# Mutations in a minibinder directed at a bacterial DUF190 domain-containing protein

Target sequence: MELPAQCALLRIFFGEDDRAADGKPLHEAIVIKAREAGMAGATVLRGPLGFGRSSVLHTAKILRLSQDLPIVVEIIDAPEKIDVLIPAIKALTSKKSCLITREKVEVIRYGDGD

Starting binder sequence: GYYVLDFEVKAREKGSKEIQVYPLEMYDMPNAPKKLTPKVRKRRKAAAREKVKSVYPDLEILSVSVKLRRLD

Backbone model:
Amino acid sequence: MELPAQCALLRIFFGEDDRAADGKPLHEAIVIKAREAGMAGATVLRGPLGFGRSSVLHTAKILRLSQDLPIVVEIIDAPEKIDVLIPAIKALTSKKSCLITREKVEVIRYGDGD
Amino acid sequence: GYYVLDFEVKAREKGSKEIQVYPLEMYDMPNAPKKLTPKVRKRRKAAAREKVKSVYPDLEILSVSVKLRRLD
């Protein structure tokens, strides 16, 4: 699977204990939706539970988000594919405290290289 | 296959003695590696280091471990 040079980065920030309607962890539900939508991949970053948060925060925006919504899922793909995915993500997060952001990114390199 | 790379990144803020563990998961769909050869392990650890540096640029990264986990 190839990515175009001009992509969108989708970030979904939410609480560590958030779950989908079926009881699965919310990050798993999001990744499954991304797989169903044919996304190239996803990255889940978890902040340390209850320790070191203040000592690892580096920008004011990231600092505040990582303290309040410590789980972030990042998905990079073609903008039109990301835009098709967004409604499903909004449905999964509809009654939860979360933040969803979309930004333009330029993909310099994708894959393991050879 | 549907596989996840589970990382644990041990790091500390510069000037601190407190070591923290940053868990991170990477999902490659549909072309996830099915095996952690030495070459894949090295490259994916480097990717995890770069991701943590991009989010937390002032961390001193001490070590990275990686495991491959099957989800289905």
């Amino acid at each position: 699977m190839e990515l175009p040079a001009q992509c969108a980065l989708l970030r979904i920030f939410f609480g560590e204990d958030d779950r989908a309607a079926d009881g699965k962890p919310l990050h798993e539900a999001i990744v499954i939706k991304a797989r169903e939508a044919g996304m190239a991949g996803a990255t889940v970053l978890r902040g340390p539970l209850g320790f070191g948060r203040s000592s690892v925060l580096h920008t004011a925006k990231i600092l505040r988000l990582s303290q309040d919504l410590p789980i972030v899922v990042e998905i990079i793909d073609a903008p039109e594919k990301i835009d098709v995915l967004i409604p499903a993500i909004k449905a999964l997060t509809s009654k939860k405290s979360c933040l969803i952001t979309r930004e333009k990114v330029e993909v310099i390199r994708y894959g393991d290289g050879d | 296959g549907y596989y996840v790379l589970d990382f644990e990144v041990k790091a500390r803020e510069k000037g601190s003695k407190e070591i923290q563990v940053y868990p991170l998961e990477m999902y490659d769909m549909p072309n996830a590696p099915k095996k952690l050869t030495p070459k894949v392990r090295k490259r994916r650890k480097a990717a995890a280091r770069e991701k943590v540096k991009s989010v937390y640029p002032d961390l001193e990264i001490l070590s990275v471990s990686v495991k491959l986990r099957r989800l289905d």

All structures and binding effects described here were inferred by computation, and none was measured.

## Step 1: L24K/M29L/L59D

The starting binder had no reliable pose, so no contacts could be assigned to L24 (second strand), M29 (the following loop) or L59 (third strand). Mutating all three was disfavored by the calculation. The pose remained uncertain, although charging two strand leucines may have weakened the fold.

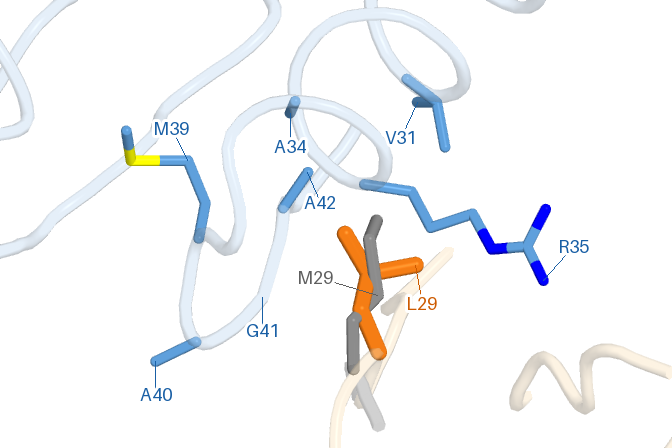
M29L near target V31, A34 and R35, with the old side chain in gray, the new in orange and target residues in blue. Here and below, any dashes link polar atoms that lie close in one sampled model; the text goes by what most predictions agree on, which may be fewer bonds.

## Step 2: K39R

Binder K39, a helix residue with no known partner, became arginine. Predicted binding was essentially unchanged. The mutation conserved the charge and left the pose unresolved.

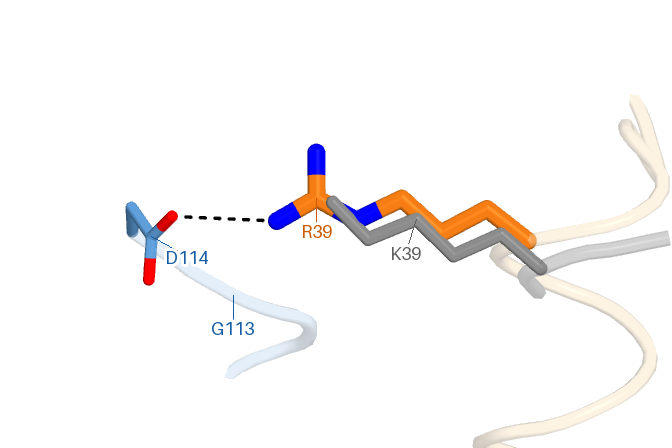
K39R beside target G113 and D114.

## Step 3: Y27S/K39L

Y27S shortened a second-strand side chain of the binder and K39L removed a helix charge, neither at an established contact. The variant was predicted to bind more weakly. No dependable pose emerged to explain why.

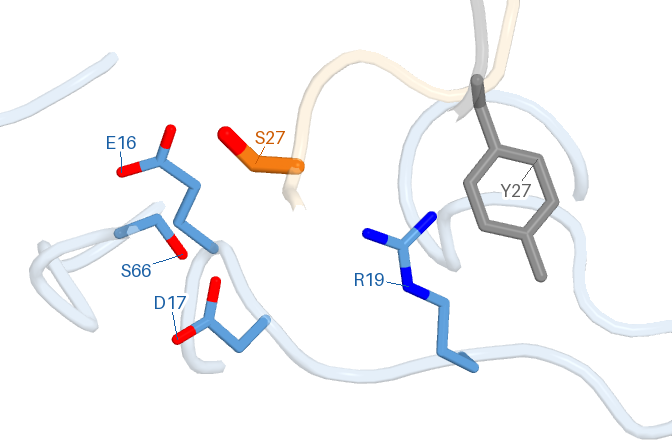
Y27S near target E16, D17, R19 and S66, with the old binder superposed on the new pose.

## Step 4: Y27R/K51I

Binder Y27 and the helix residue K51, both still without assigned contacts, became arginine and isoleucine. The calculation rated the pair about level with the baseline, and it was not retained. Contacts did appear: R27 lay against target V31, formed a salt bridge with E28 and made a backbone hydrogen bond to A42, while binder I51 touched target T43. Repulsion between R27 and target R35 may have offset these gains.

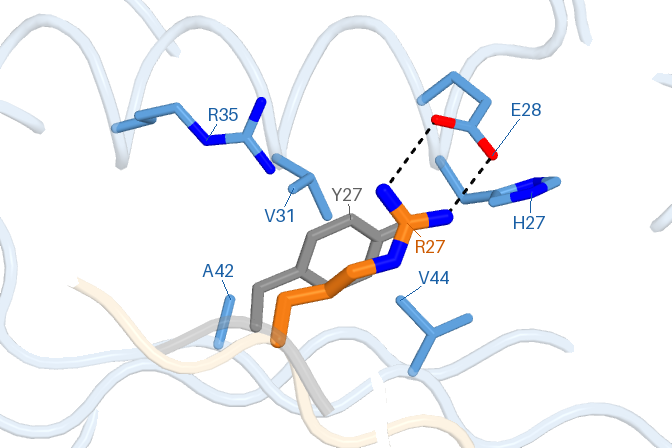
Y27R among target E28, V31, R35 and A42.

## Step 5: Y27L/R43E

This step put leucine at binder position 27 and reversed the charge of helix residue R43, whose partners were likewise unknown. The calculation disfavored the combination. With no trustworthy pose, the cause remained unclear.

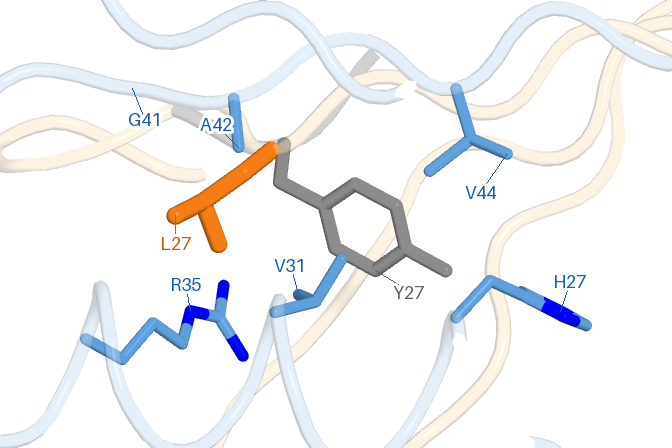
Y27L near target V31, R35 and A42.

## Step 6: R43K/V55T

Two binder helix residues without defined contacts, R43 and V55, were exchanged for similarly shaped ones. The calculation was indifferent. The pose stayed uncertain, and the starting sequence remained the baseline.

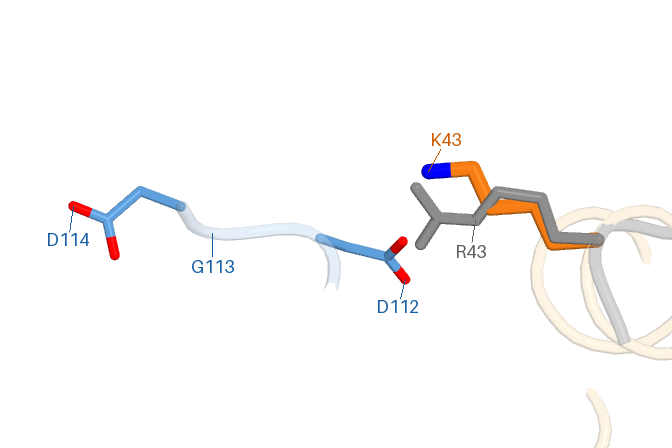
R43K beside target D112, G113 and D114.

## Step 7: V21F/E25L/Y27S

These mutations all fell in the binder's second strand, which had no settled place on the target. Weaker binding was predicted. The variant also failed to dock convincingly, leaving no structural explanation.

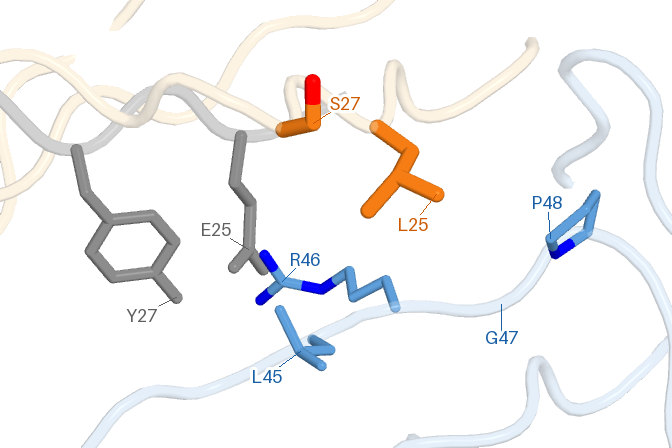
E25L and Y27S with target L45, R46, G47 and P48, the old binder superposed on the new pose.

## Step 8: M29F

The binder's loop residue M29, with no assignable contacts, became phenylalanine. This variant was predicted to bind far more tightly and became the baseline. In a now well-defined pose, F29 nestled against target helix residues V31, A34 and R35 and strand residue G41, with a backbone hydrogen bond to A40. The rigid ring probably filled the space left by the small alanine and glycine, anchoring the binder's second strand alongside the target's strand.

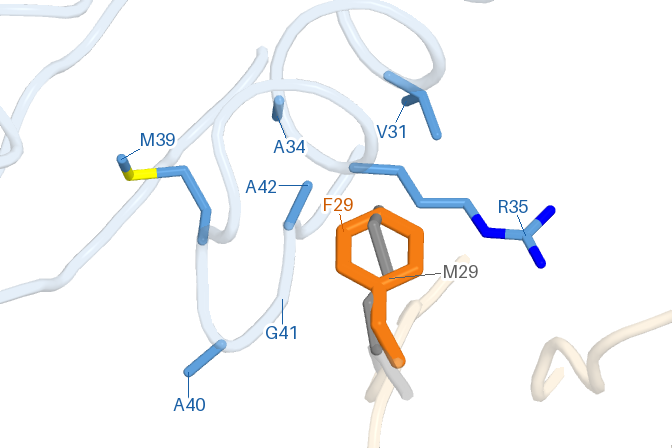
M29F among target V31, A34, R35, A40 and G41.

## Step 9: Y22F

Binder Y22, in the second strand, rested against target G47 and P48. Removing its hydroxyl made no appreciable difference to predicted binding. F22 kept both contacts and added target L45, while binder D28 lost a hydrogen bond to target Y110. The ring appeared sufficient here, but the baseline kept tyrosine.

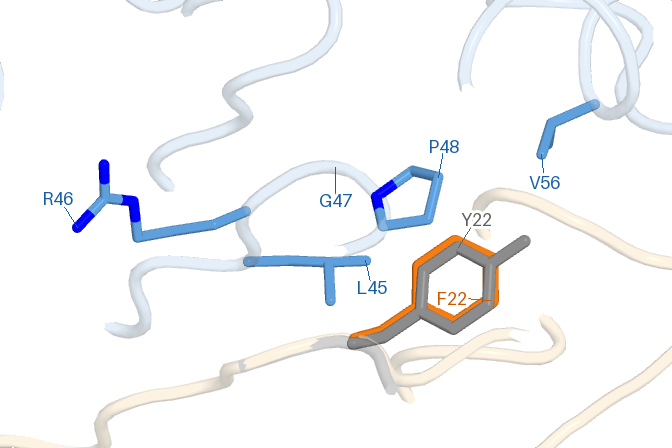
Y22F beside target L45, G47 and P48.

## Step 10: L24I/E25D

In the same strand, binder L24 contacted target T43 and L45, and binder E25 paired its backbone with target V44. The double mutation was strongly disfavored by the calculation. The pose was no longer reliable. Either isoleucine's branch near the backbone or the shorter acid could have disturbed the strand pairing.

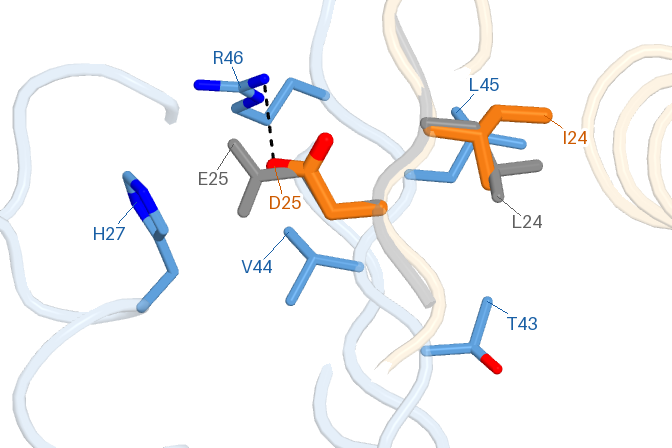
L24I and E25D opposite target T43, V44, L45 and R46.

## Step 11: E18K/P23E

The binder's loop residue E18 formed a salt bridge with target R53. Its strand residue P23 touched target R46 and L49 and made a backbone hydrogen bond to R46. Tighter binding was predicted for the double mutant, which became the baseline. K18 merely grazed target S54, whereas E23 kept the backbone bond and L49 contact and gained a salt bridge with R46. That bridge may have helped, as may removing proline from a strand, but neither mutation was tested alone.

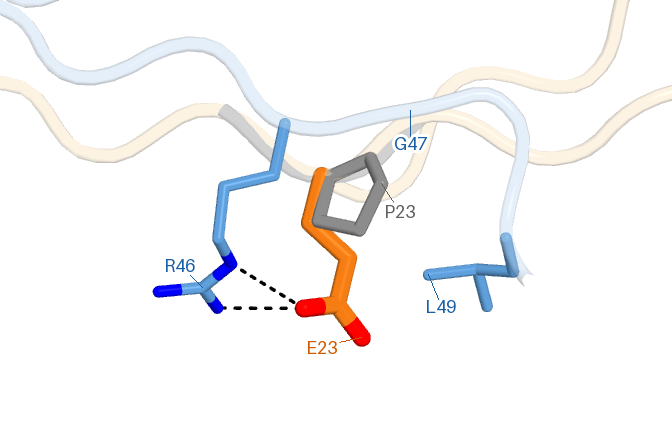
P23E beside target R46, G47 and L49.

## Step 12: G1L

The binder's N-terminal G1 only brushed target R35. Leucine there left the prediction about the same. It found no persistent partner, suggesting that the terminus contributed little.

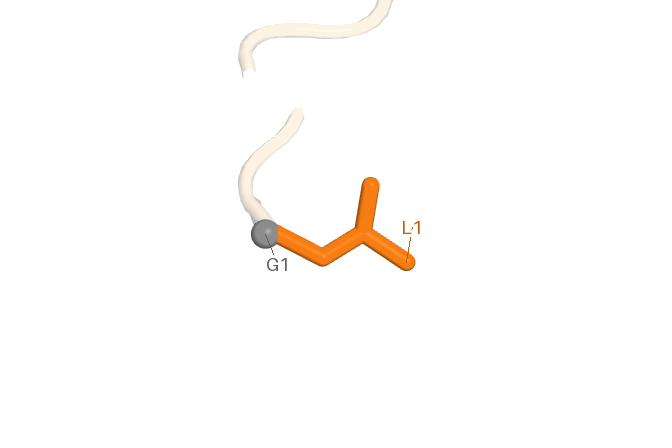
G1L, with no target residue close enough to be drawn.

## Step 13: Y56F

Binder Y56, in the loop after the helix, leaned on target L45. With phenylalanine there, the binder was predicted to bind more weakly. F56 touched target L45, F51, S55 and V56, while binder E23 lost contact with target L49. The wider contact did not explain the decline, which suggested a role for the hydroxyl.

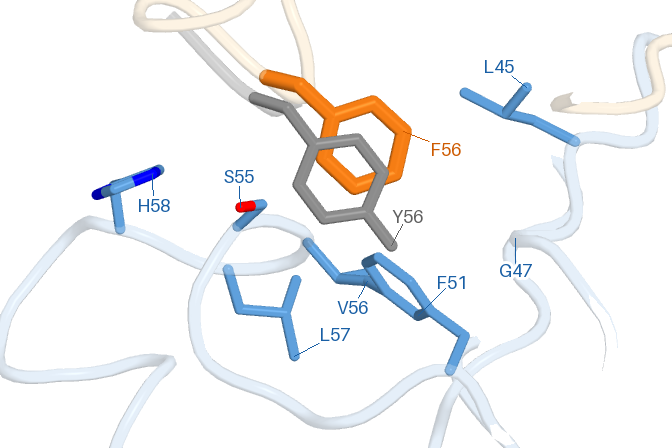
Y56F among target L45, F51, S55 and V56.

## Step 14: Y22F/F29M

Binder Y22 lay against target L45, G47 and P48, and binder F29 against target V31, A34, R35 and G41. The calculation disfavored mutating the two together. F22 added target F51, but M29 no longer reached V31 or A34, and binder V21 and N31 lost hydrogen bonds to target L49 and Y110, respectively. Since Y22F had been neutral on an earlier baseline, losing the ring at position 29 was the likelier cause.

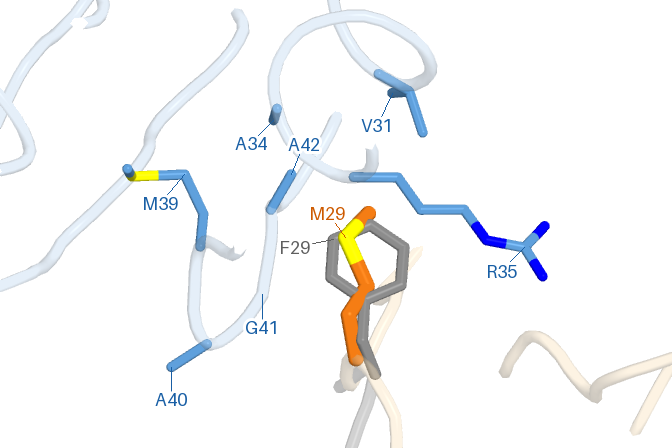
F29M near target V31, A34, R35 and G41.

## Step 15: E13P/S16E/N31R

Binder E13, in the first strand, skimmed target V56 and L57. Of the two loop residues, S16 had no stable partner and N31 hydrogen-bonded to target Y110. Predicted binding weakened with the three mutations. P13 made no lasting contact, E16 grazed target S54, and R31 rested on Y110 without the hydrogen bond. Binder V21 and E23 also lost their contacts with target L49. The missing bonds or a strand proline could have been responsible.

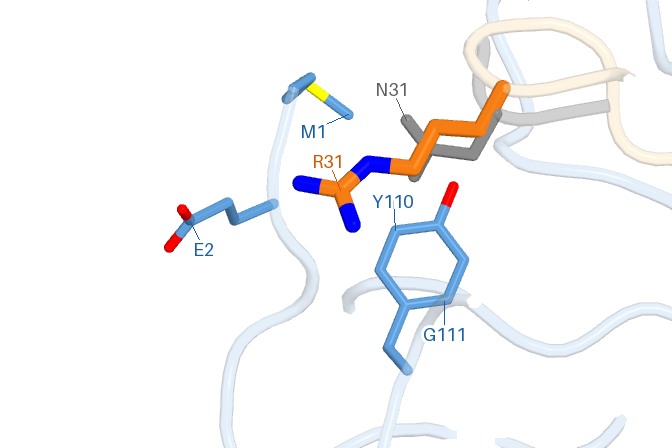
N31R near target M1, E2 and Y110.

## Step 16: E25D

Binder E25 combined a backbone hydrogen bond to target V44 with a salt bridge to R46. Shortening it was neither favored nor disfavored, and glutamate stayed. D25 preserved both interactions. This pointed to L24I as the likelier problem in step 10, although the baseline had since changed.

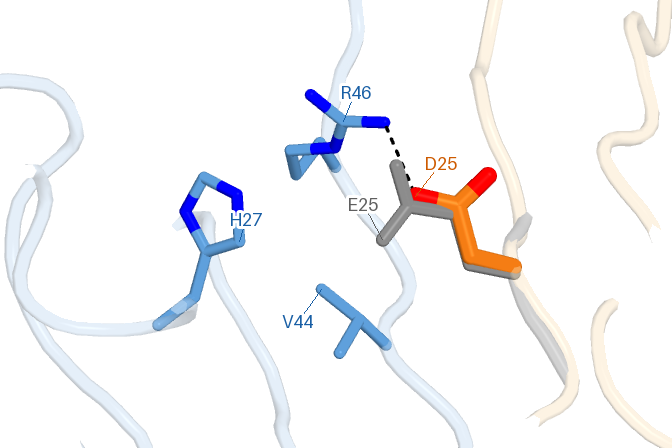
E25D beside target H27, V44 and R46.

## Step 17: E23A/Y27F/V55Y

Binder E23 engaged target R46 and L49, Y27 lay against target V31 and A42, and V55 touched only target L45. The triple mutant was favored by the calculation and became the baseline. A23 gave up the salt bridge and L49 contact but kept its backbone bond to R46, and F27 preserved the tyrosine's contacts. Y55 spread across target F13, L45, V72 and E74 and hydrogen-bonded to E74, while binder Y56 left L45. This broader coverage of the target's sheet plausibly helped, though the mutations were not separated.

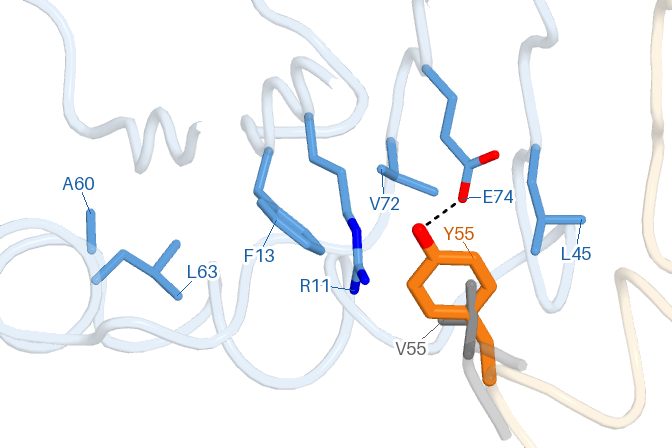
V55Y over target F13, L45, V72 and E74.

## Step 18: Y55D

Binder Y55, which covered that largely hydrophobic patch and bonded to target E74, became aspartate. Much weaker binding was predicted. D55 lost those contacts and placed a negative charge near E74. Binder K51 lost contact with E74 and lay near the like-charged target R11, and binder Y56 exchanged its hydrogen bond to target G47 for contact with L45. Lost packing and charge repulsion probably both contributed.

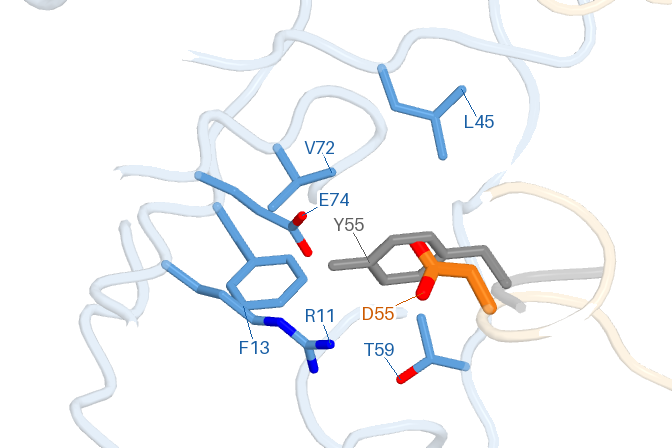
Y55D near target R11, F13, L45, V72 and E74.

## Step 19: Y56Q

In the baseline, binder Y56 hydrogen-bonded to the backbone of target G47. The calculation disfavored glutamine in its place. Q56 bonded to the backbone of target G50 instead, and the pose shifted. Binder Y55 gained target R11 and F51, but binder V21, A23 and L24 lost contacts with target L49, R46 and T43, respectively. Together with Y56F, this suggested that the position benefited from both ring and hydroxyl.

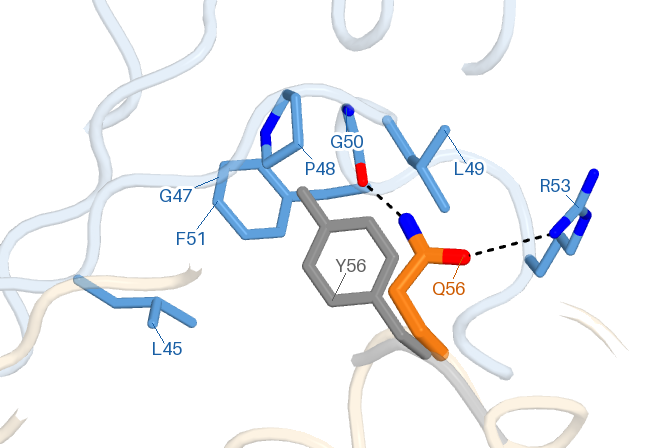
Y56Q near target G47, P48, L49 and G50.

## The resulting design

The best design, from step 17, carried E18K/P23A/Y27F/M29F/V55Y. It had a confidently modelled interface and was predicted to bind far more tightly than the starting binder.

Final binder sequence: GYYVLDFEVKAREKGSKKIQVYALEMFDFPNAPKKLTPKVRKRRKAAAREKVKSYYPDLEILSVSVKLRRLD

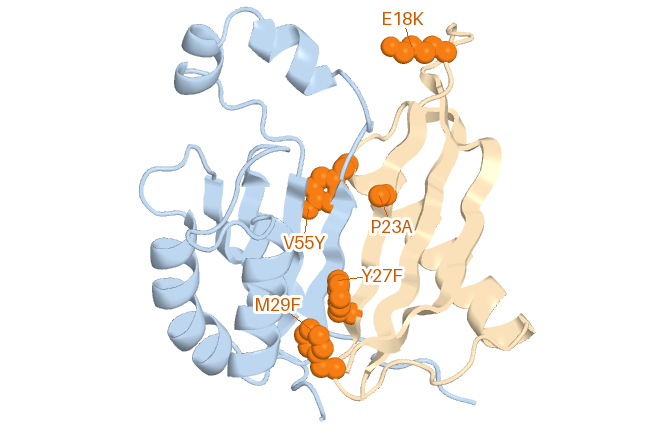
The final complex, with the target in pale blue, the binder in pale orange and side chains differing from the start as orange spheres.

## What the target favors

The predictions favored a binder strand paired along the target's, with backbone hydrogen bonds from binder positions 21, 23, 25, 27 and 29 to target L49, R46, V44, A42 and A40. Phenylalanine at binder position 29, against the target helix, gave the clearest gain. Tyrosine at 55 suited the patch around target F13, L45, V72 and E74, and tyrosine at 56 outperformed both alternatives.

Along the binder strand, the calculation supported leucine at 24 and accepted either tyrosine or phenylalanine at 22 and 27, and either acid at 25. Position 23 did not require a salt bridge. Binder N31 bonded to target Y110, and binder R44 and K51 formed salt bridges with target D112 and E74, though none was tested alone.

The predictions argued most strongly against aspartate at binder position 55. Methionine at 29 and phenylalanine or glutamine at 56 were also best avoided, as was, less certainly, isoleucine at 24.